Designing a nanobody against a Caulobacter TonB C-terminal domain

An arginine on one of the target's loops offers both a positive charge and a long flank to pack against. Nearby lie strands rich in small and nonpolar residues, and a short helix. The target is a TonB C-terminal domain-containing protein from Caulobacter, and the binder is a nanobody. All structures and binding outcomes here are computed by a prediction model, not measured.

Target sequence: MLGLAIAAISGACNAAETARAVKPSEWRARPSGDMASRYYPDRAQRMEVGGQAVVDCRIGPEGKLEDCKVLSESPAEYGFGEAAIRLTKFMELAPPSEKDKRKGRMRRIIPVGFAVPRS

Starting nanobody: QVQLQESGGGLVQPGGSLRLSCAASGSIANAAQLGWYRQPPGKQREWVATIAILDIKDYADSVKGRFAISRDNAKNTVYLQMNDLKPEDTAVYYCNAEVNFRQSWGQGTQVTVSS

The two are predicted to dock like this:
């Protein structure tokens, strides 16, 4: 009885969107090195600290990134996660493939590496 | 800017193995991605393997199960273990690093698999 009622609500069920790592071939646009320097966290630059962040973003219909979340940053408390989020506005990926759409793989895990700017 | 230098290429028979090394002159600890690409004779450079932040590894379908990428941060080095080599693996192999969205490339090392 209960199982039949669940089956009757079919069709509108949204599978949870899943993430996979971005592939090198998916990049259509990257932030420039100058943009990466402009968005370098102020405290990290003053303290001459490099770092890394990993973000999880949904790919919009034109390959623009949306709904971005910080998965990790290292070291903590230098603002690398927030900097990575700001930089996502300058990123563009290929739209999801038909295979990705069928599997609900509409999100990408994007690593961002920061080396102290030298100028 | 990270400078990269590959080594470990050579001539090997089909079914053989080689281990490529890529030594970096600057720290790779904060690279977003480190990778191996190859350029077969007369063809465009193609992606082979990537190791990213959190040791997330990925491989081209043509090398899955045969190649393994790894890194040793203490030695500032990236490796590509290549097993069960085939003639179609013949190429110049390039190491790549991405930091601050800048790509750095090594000079390449020749791998030749001859029957």
């Amino acid at each position: 009885m209960l199982g039949l009622a669940i089956a009757a609500i079919s069709g509108a069920c949204n599978a949870a969107e899943t993430a996979r790592a971005v592939k090198p071939s998916e990049w259509r646009a990257r932030p420039s090195g100058d943009m990466a320097s402009r968005y370098y966290p102020d405290r990290a630059q003053r303290m001459e600290v490099g770092g890394q962040a990993v973000v999880d973003c949904r790919i919009g219909p034109e390959g623009k990134l949306e709904d971005c979340k910080v998965l990790s940053e290292s070291p903590a408390e230098y603002g690398f996660g927030e900097a990575a989020i700001r930089l996502t506005k300058f990123m563009e990926l290929a739209p999801p493939s038909e295979k990705d759409k069928r599997k609900g793989r509409m999100r990408r895990i994007i690593p961002v590496g920061f080396a102290v700017p030298r100028s | 800017q990270v400078q990269l230098q590959e080594s470990g290429g050579g001539l090997v028979q089909p079914g053989g193995s080689l281990r490529l090394s890529c030594a970096a002159s600057g720290s790779i600890a904060n690279a977003a991605q480190l990778g191996w690409y190859r350029q077969p004779p007369g063809k465009q450079r193609e992606w082979v393997a990537t190791i990213a932040i959190l040791d997330i590894k990925d491989y081209a379908d043509s090398v899955k199960g045969r190649f393994a990428i790894s890194r040793d941060n203490a030695k500032n080095t990236v490796y590509l273990q290549m097993n069960d080599l085939k003639p179609e693996d013949t190429a110049v192999y390039y190491c790549n690093a991405e930091v601050n969205f800048r790509q750095s490339w090594g000079q390449g090392t020749q791998v030749t698999v001859s029957s």

Numbering runs sequentially along each chain, with no antibody scheme. The arginine is target R30, which starts out paired with E98 in the binder's CDR3 loop. Binder N100 makes a backbone hydrogen bond to target G113, and binder F101 rests against target R30, P31, M91 and V112. CDR1 and CDR2 cover the target's strands around G51, V54 and P111, while binder D58 pairs with target K23. Each variant is built on, and compared with, the best design so far, called the working design.

1. In this binder, N30→F + I53→L is predicted to reduce binding. In CDR1, F30 extends the asparagine's contact with target G51 to G50 and F114. In CDR2, L53 keeps target P111 and reaches V112, but leaves Q52 and V54. Binder D58 also loses its salt bridge to target K23. The added aromatic surface may not repay these losses, though neither change can be blamed alone.

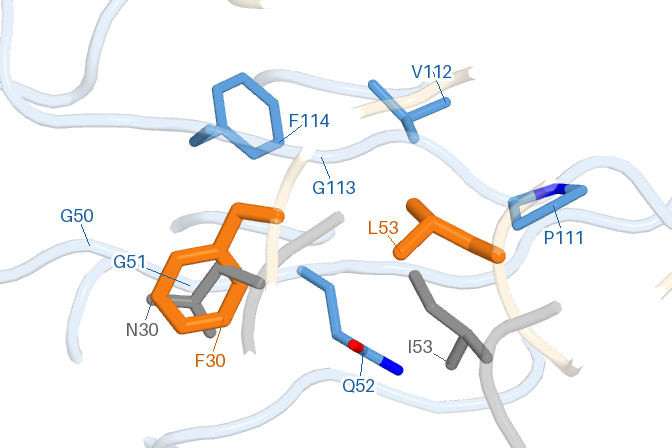
N30→F + I53→L near target G50, G51, Q52, P111 and F114, with old side chains gray, new ones orange and target residues blue. The close-ups each come from a single predicted structure, whose polar contacts are dashed; the text counts only contacts that most of the models share.

2. Status of A52→M + V99→L: predicted affinity improves. Binder A52 hardly reaches target P111, whereas methionine lies against both P111 and A21. In CDR3, L99 keeps valine's contact with target A115 and adds G113, and binder F101 picks up target L87. Both longer side chains plausibly fill nonpolar space that was empty, but their shares cannot be separated. Both enter the working design.

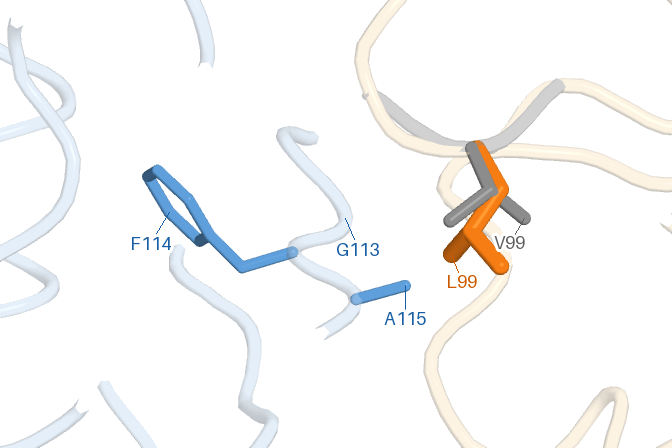
V99→L beside target G113, F114 and A115.

3. One would expect the N30→S + Q103→D variant to bind much more weakly. Binder S30 only grazes target G51 and its neighbors, and D103 has no stable contact where glutamine brushed target R30. Binder A29 gains a hydrogen bond to target Q52, and binder R102 a salt bridge to target D34. However, the D58 salt bridge goes, as does the packing of binder L99 on target G113 and binder F101 on target L87. New polar contacts apparently do not make up for this loosening.

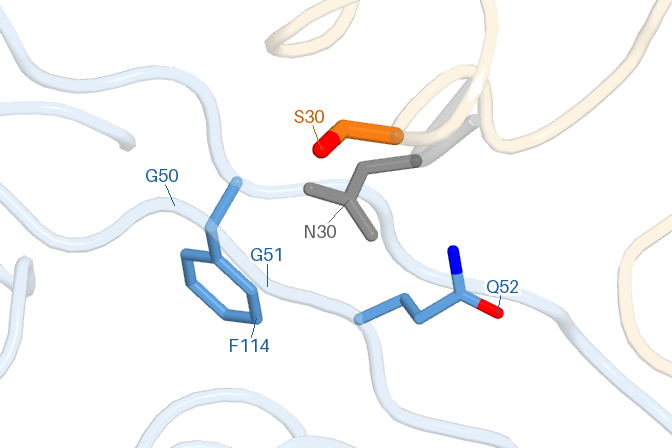
N30→S beside target G50, G51, Q52 and F114.

4. Note on L99→A: predicted binding goes down. The binder's leucine lies across target G113 and A115, which alanine scarcely reaches. Glycine and alanine leave a strand's surface exposed, so the binder probably has to supply the bulk that covers it. L99 stays.

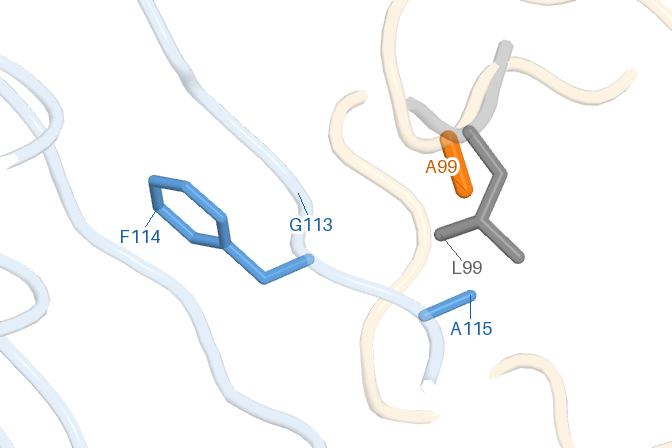
L99→A beside target G113, F114 and A115.

5. E98→L is likely a major setback for binding. Leucine still packs against target R30 but cannot form glutamate's salt bridge. Binder N30 gains a hydrogen bond to target Q52, yet the D58 salt bridge disappears, and binder L99 and N100 lose their packing and backbone hydrogen bond, respectively, at target G113. The charge pair may help position CDR3 as a whole.

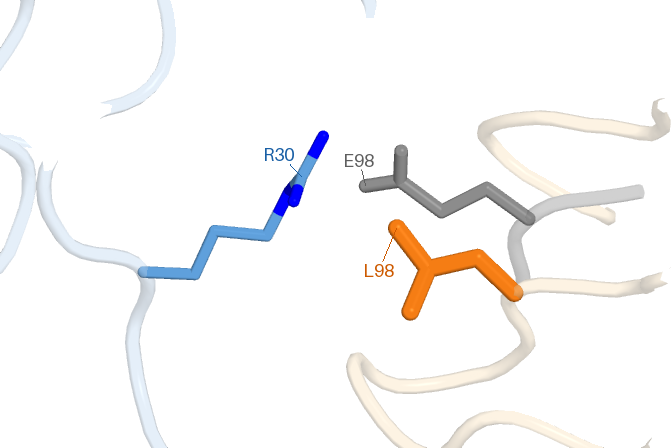
E98→L beside target R30.

6. In this binder, N100→M is predicted to boost binding. Methionine gives up a hydrogen bond to the backbone of target A115, but keeps the one between main chains at G113 and the packing on F114 and A115. It also reaches target A36, S37 and Y40. Binder L99 gains target F114 and binder R102 pairs with target D34, although binder F101 leaves target L87. A flexible nonpolar chain seems well suited to the space between helix and strand. M100 joins the working design.

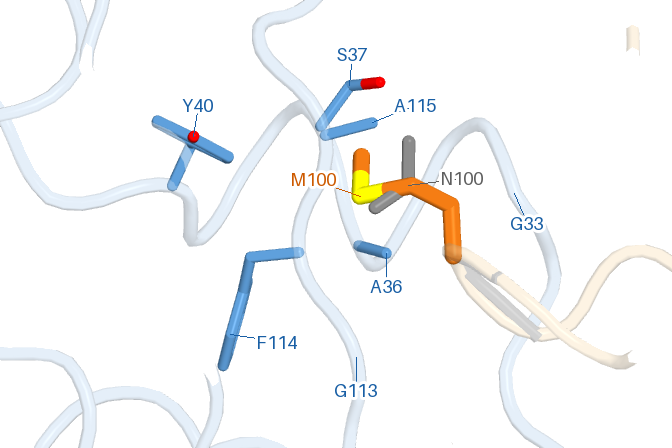
N100→M among target A36, S37, Y40, G113, F114 and A115.

7. Status of E98→D + Q103→S: predicted affinity falls sharply. Binder D98 still forms the salt bridge to target R30, and S103 brushes target P24 instead of R30, but the whole nanobody shifts. Binder Q33, W47 and T50 make new contacts along target A21 to K23, while the hold on target G51, V112 and P24 slips. Aspartate is one carbon shorter than glutamate and may pull the binder out of place, although the serine could contribute too.

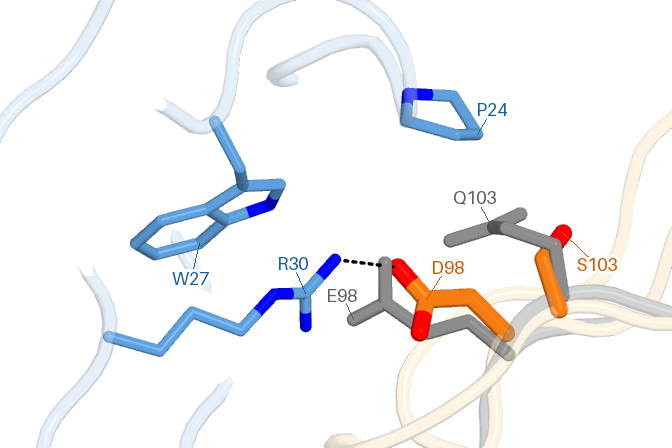
E98→D + Q103→S near target P24, W27 and R30, with the old binder laid onto the new pose.

8. One would expect the A32→G + E98→D variant to bind far less tightly. In CDR1, glycine removes the methyl group that rests on target P111 and V112, leaving only glancing contacts. Binder D98 again pairs with target R30, but the D58 salt bridge breaks and binder L99 leaves target G113 and F114. Lost packing and a shorter acid are both plausible causes.

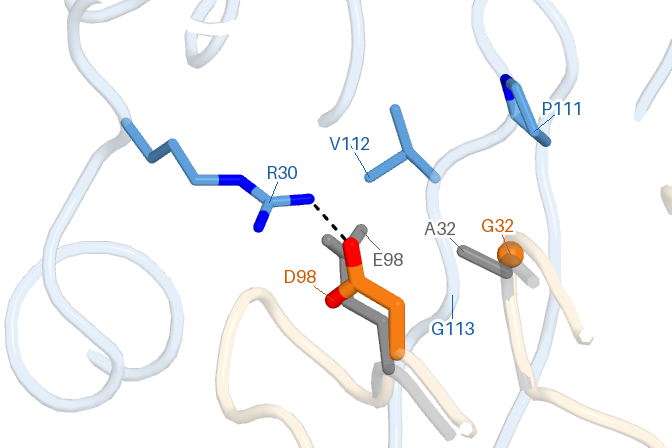
A32→G + E98→D near target R30, P111, V112 and G113.

9. Note on L99→I: modelled binding goes down. The binder's leucine now covers target G113, F114 and A115, whereas isoleucine only skims A115. The two have the same volume, so shape is the likely explanation: isoleucine branches next to the backbone, while leucine carries its fork farther out.

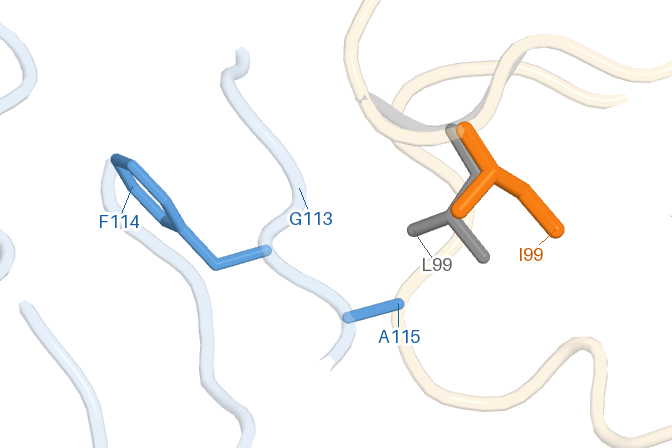
L99→I beside target G113, F114 and A115.

10. L99→F is likely a setback for binding. Despite its size, the ring only grazes target G113 and loses F114 and A115. Together with the alanine and isoleucine results, this suggests that binder position 99 needs a particular fit, which a rigid ring cannot achieve. The working design keeps leucine.

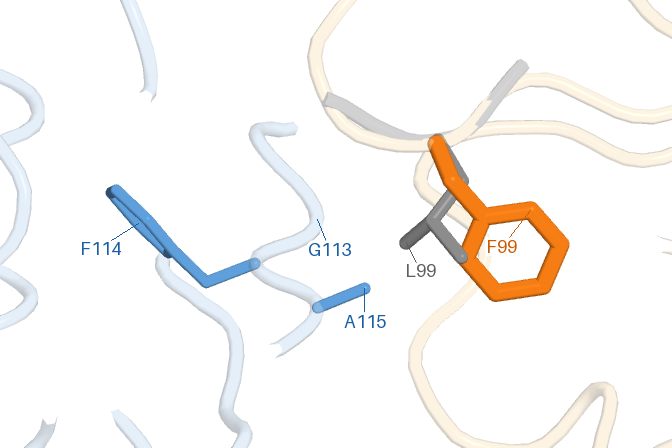
L99→F beside target G113, F114 and A115.

11. In this binder, M52→I + M100→Y is predicted to reduce binding greatly. Binder I52 retains target P111 but lacks methionine's reach to A21 and V22. Binder Y100 keeps the backbone bond to target G113 and adds a hydrogen bond to A36, but exchanges packing on S37 and A115 for V112 and G113. CDR1 gains hydrogen bonds to target Q52, while binder R102 loses target G33 and D34, and binder L99 loses target F114. Either stiffer side chain could be disturbing a fit that methionine adapts to.

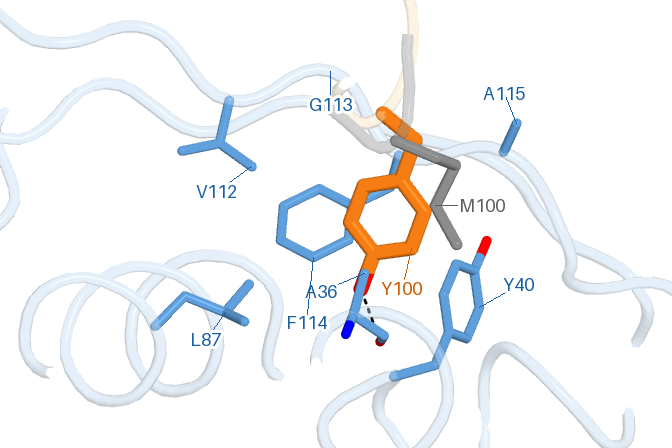
M100→Y among target A36, Y40, V112, G113, F114 and A115.

12. Status of N30→Y + D58→H: predicted affinity is greatly diminished. Binder Y30 adds target G50 to the existing G51 contact. Binder H58, lacking a negative charge, loses the salt bridge to target K23 and merely brushes A21. That lost pair is a reasonable suspect, but the tyrosine may also do harm.

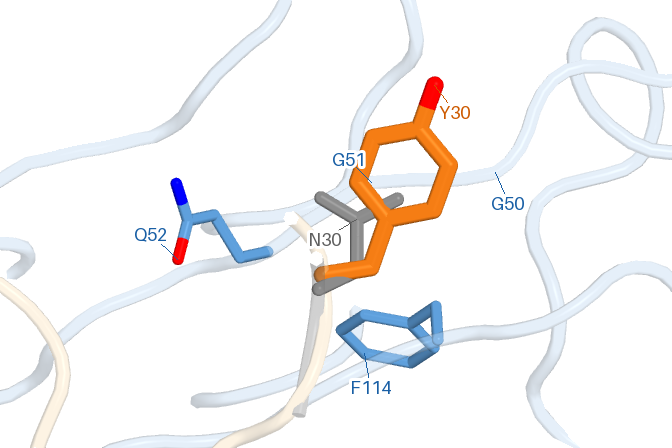
N30→Y beside target G50, G51, Q52 and F114.

13. One would expect the I53→V + L54→I variant to bind more tightly. The binder's smaller V53 keeps target Q52 but gives up V54 and P111, while binder I54 rests on target V54 just as leucine did. The gains appear nearby, where binder M52 and I56 both settle against target I109. The pair may let CDR2 seat itself better, an effect that cannot be assigned to either change. Both pass into the working design.

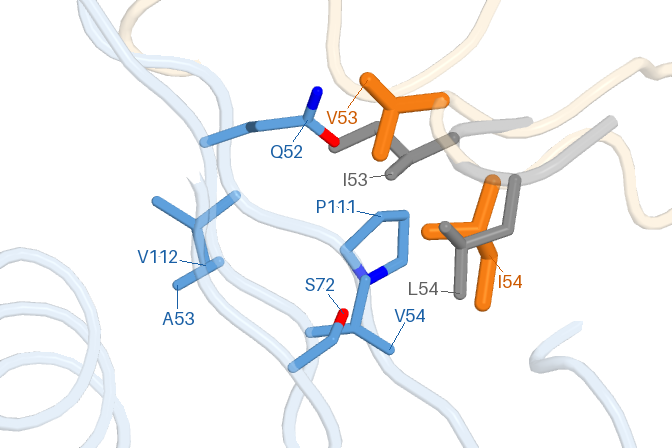
I53→V + L54→I near target Q52, V54, S72 and P111.

14. Note on F101→W: predicted binding drops steeply. The binder's phenylalanine sits among target P31, A36, M91 and V112. Tryptophan leaves A36 and extends to target W27 and R30, and its neighbors suffer: binder M100 loses target S37, and binder R102 loses target G33 and the D34 salt bridge. The larger ring probably pushes this part of CDR3 away from the helix.

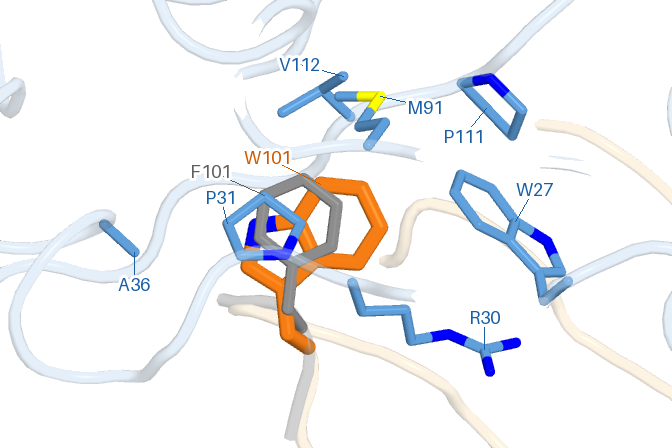
F101→W among target W27, R30, P31, A36, M91 and V112.

15. E98→D is likely a severe setback for binding. The salt bridge to target R30 survives, but the nanobody moves. Binder M100 leaves target A36 for W27 and R30, and binder L99 comes off target F114 and A115. Made alone, the change shows that shortening this acid is enough to cause a large predicted loss, as also seen in variants 7 and 8. Glutamate's length seems to let the charges meet while CDR3 stays seated.

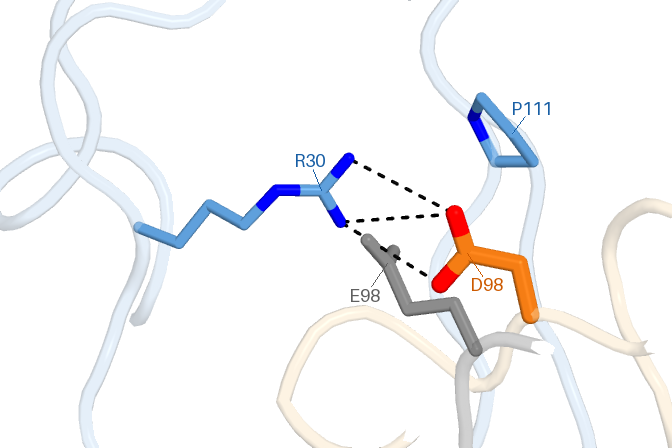
E98→D near target R30 and P111.

16. In this binder, D58→F is predicted to weaken binding substantially. The ring packs against target K23 and P24 but cannot pair with the lysine's charge. Binder T50 and M52 gain contacts at target P24 and V22, while binder M52 and I56 leave target I109, and binder Q33 leaves target P111. As with histidine in variant 12, removing the acid accompanies a large decline, suggesting that the salt bridge helps anchor CDR2.

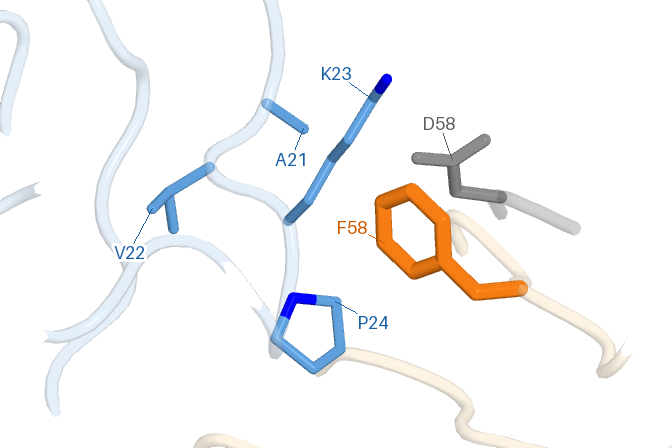
D58→F beside target A21, V22, K23 and P24.

The best design overall is variant 13, carrying A52→M + I53→V + L54→I + V99→L + N100→M. It is predicted to bind far better than the starting nanobody, and its modelled interface is confident.

Final nanobody: QVQLQESGGGLVQPGGSLRLSCAASGSIANAAQLGWYRQPPGKQREWVATIMVIDIKDYADSVKGRFAISRDNAKNTVYLQMNDLKPEDTAVYYCNAELMFRQSWGQGTQVTVSS

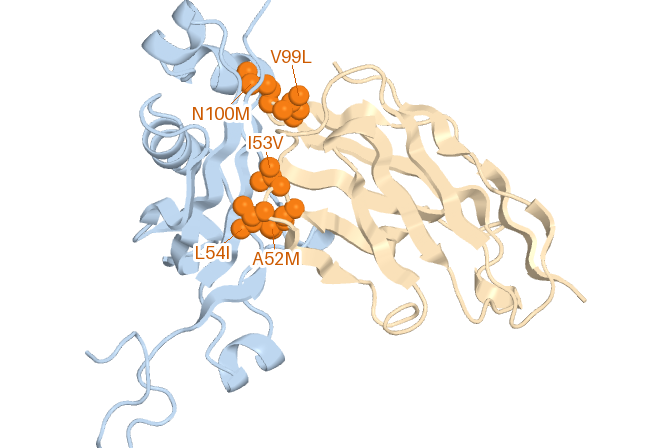
The final complex, with the target pale blue, the binder pale orange and side chains that differ from the start shown as orange spheres.

For this target, the predictions favor closely fitted nonpolar side chains held in place by charge pairs. Binder position 98 needs glutamate's charge and length to meet target R30, and position 58 does best with aspartate facing target K23. Binder R102 adds a salt bridge to target D34.

In CDR3, the predictions favor leucine at 99 over target G113 to A115, methionine at 100 between the helix and F114 with its backbone bonded to G113, and phenylalanine at 101 against target P31, M91 and V112. In CDR2 they favor M52, V53 and I54, covering target A21, Q52, V54, I109 and P111, though these were tested only in pairs. The same caveat applies to keeping N30 and A32 in CDR1.

The changes to avoid are shortening or neutralizing the acid at 98, removing the acid at 58, placing alanine, isoleucine or phenylalanine at 99, and enlarging 101 to tryptophan. An extra contact is seldom predicted to help when neighboring residues lose their own.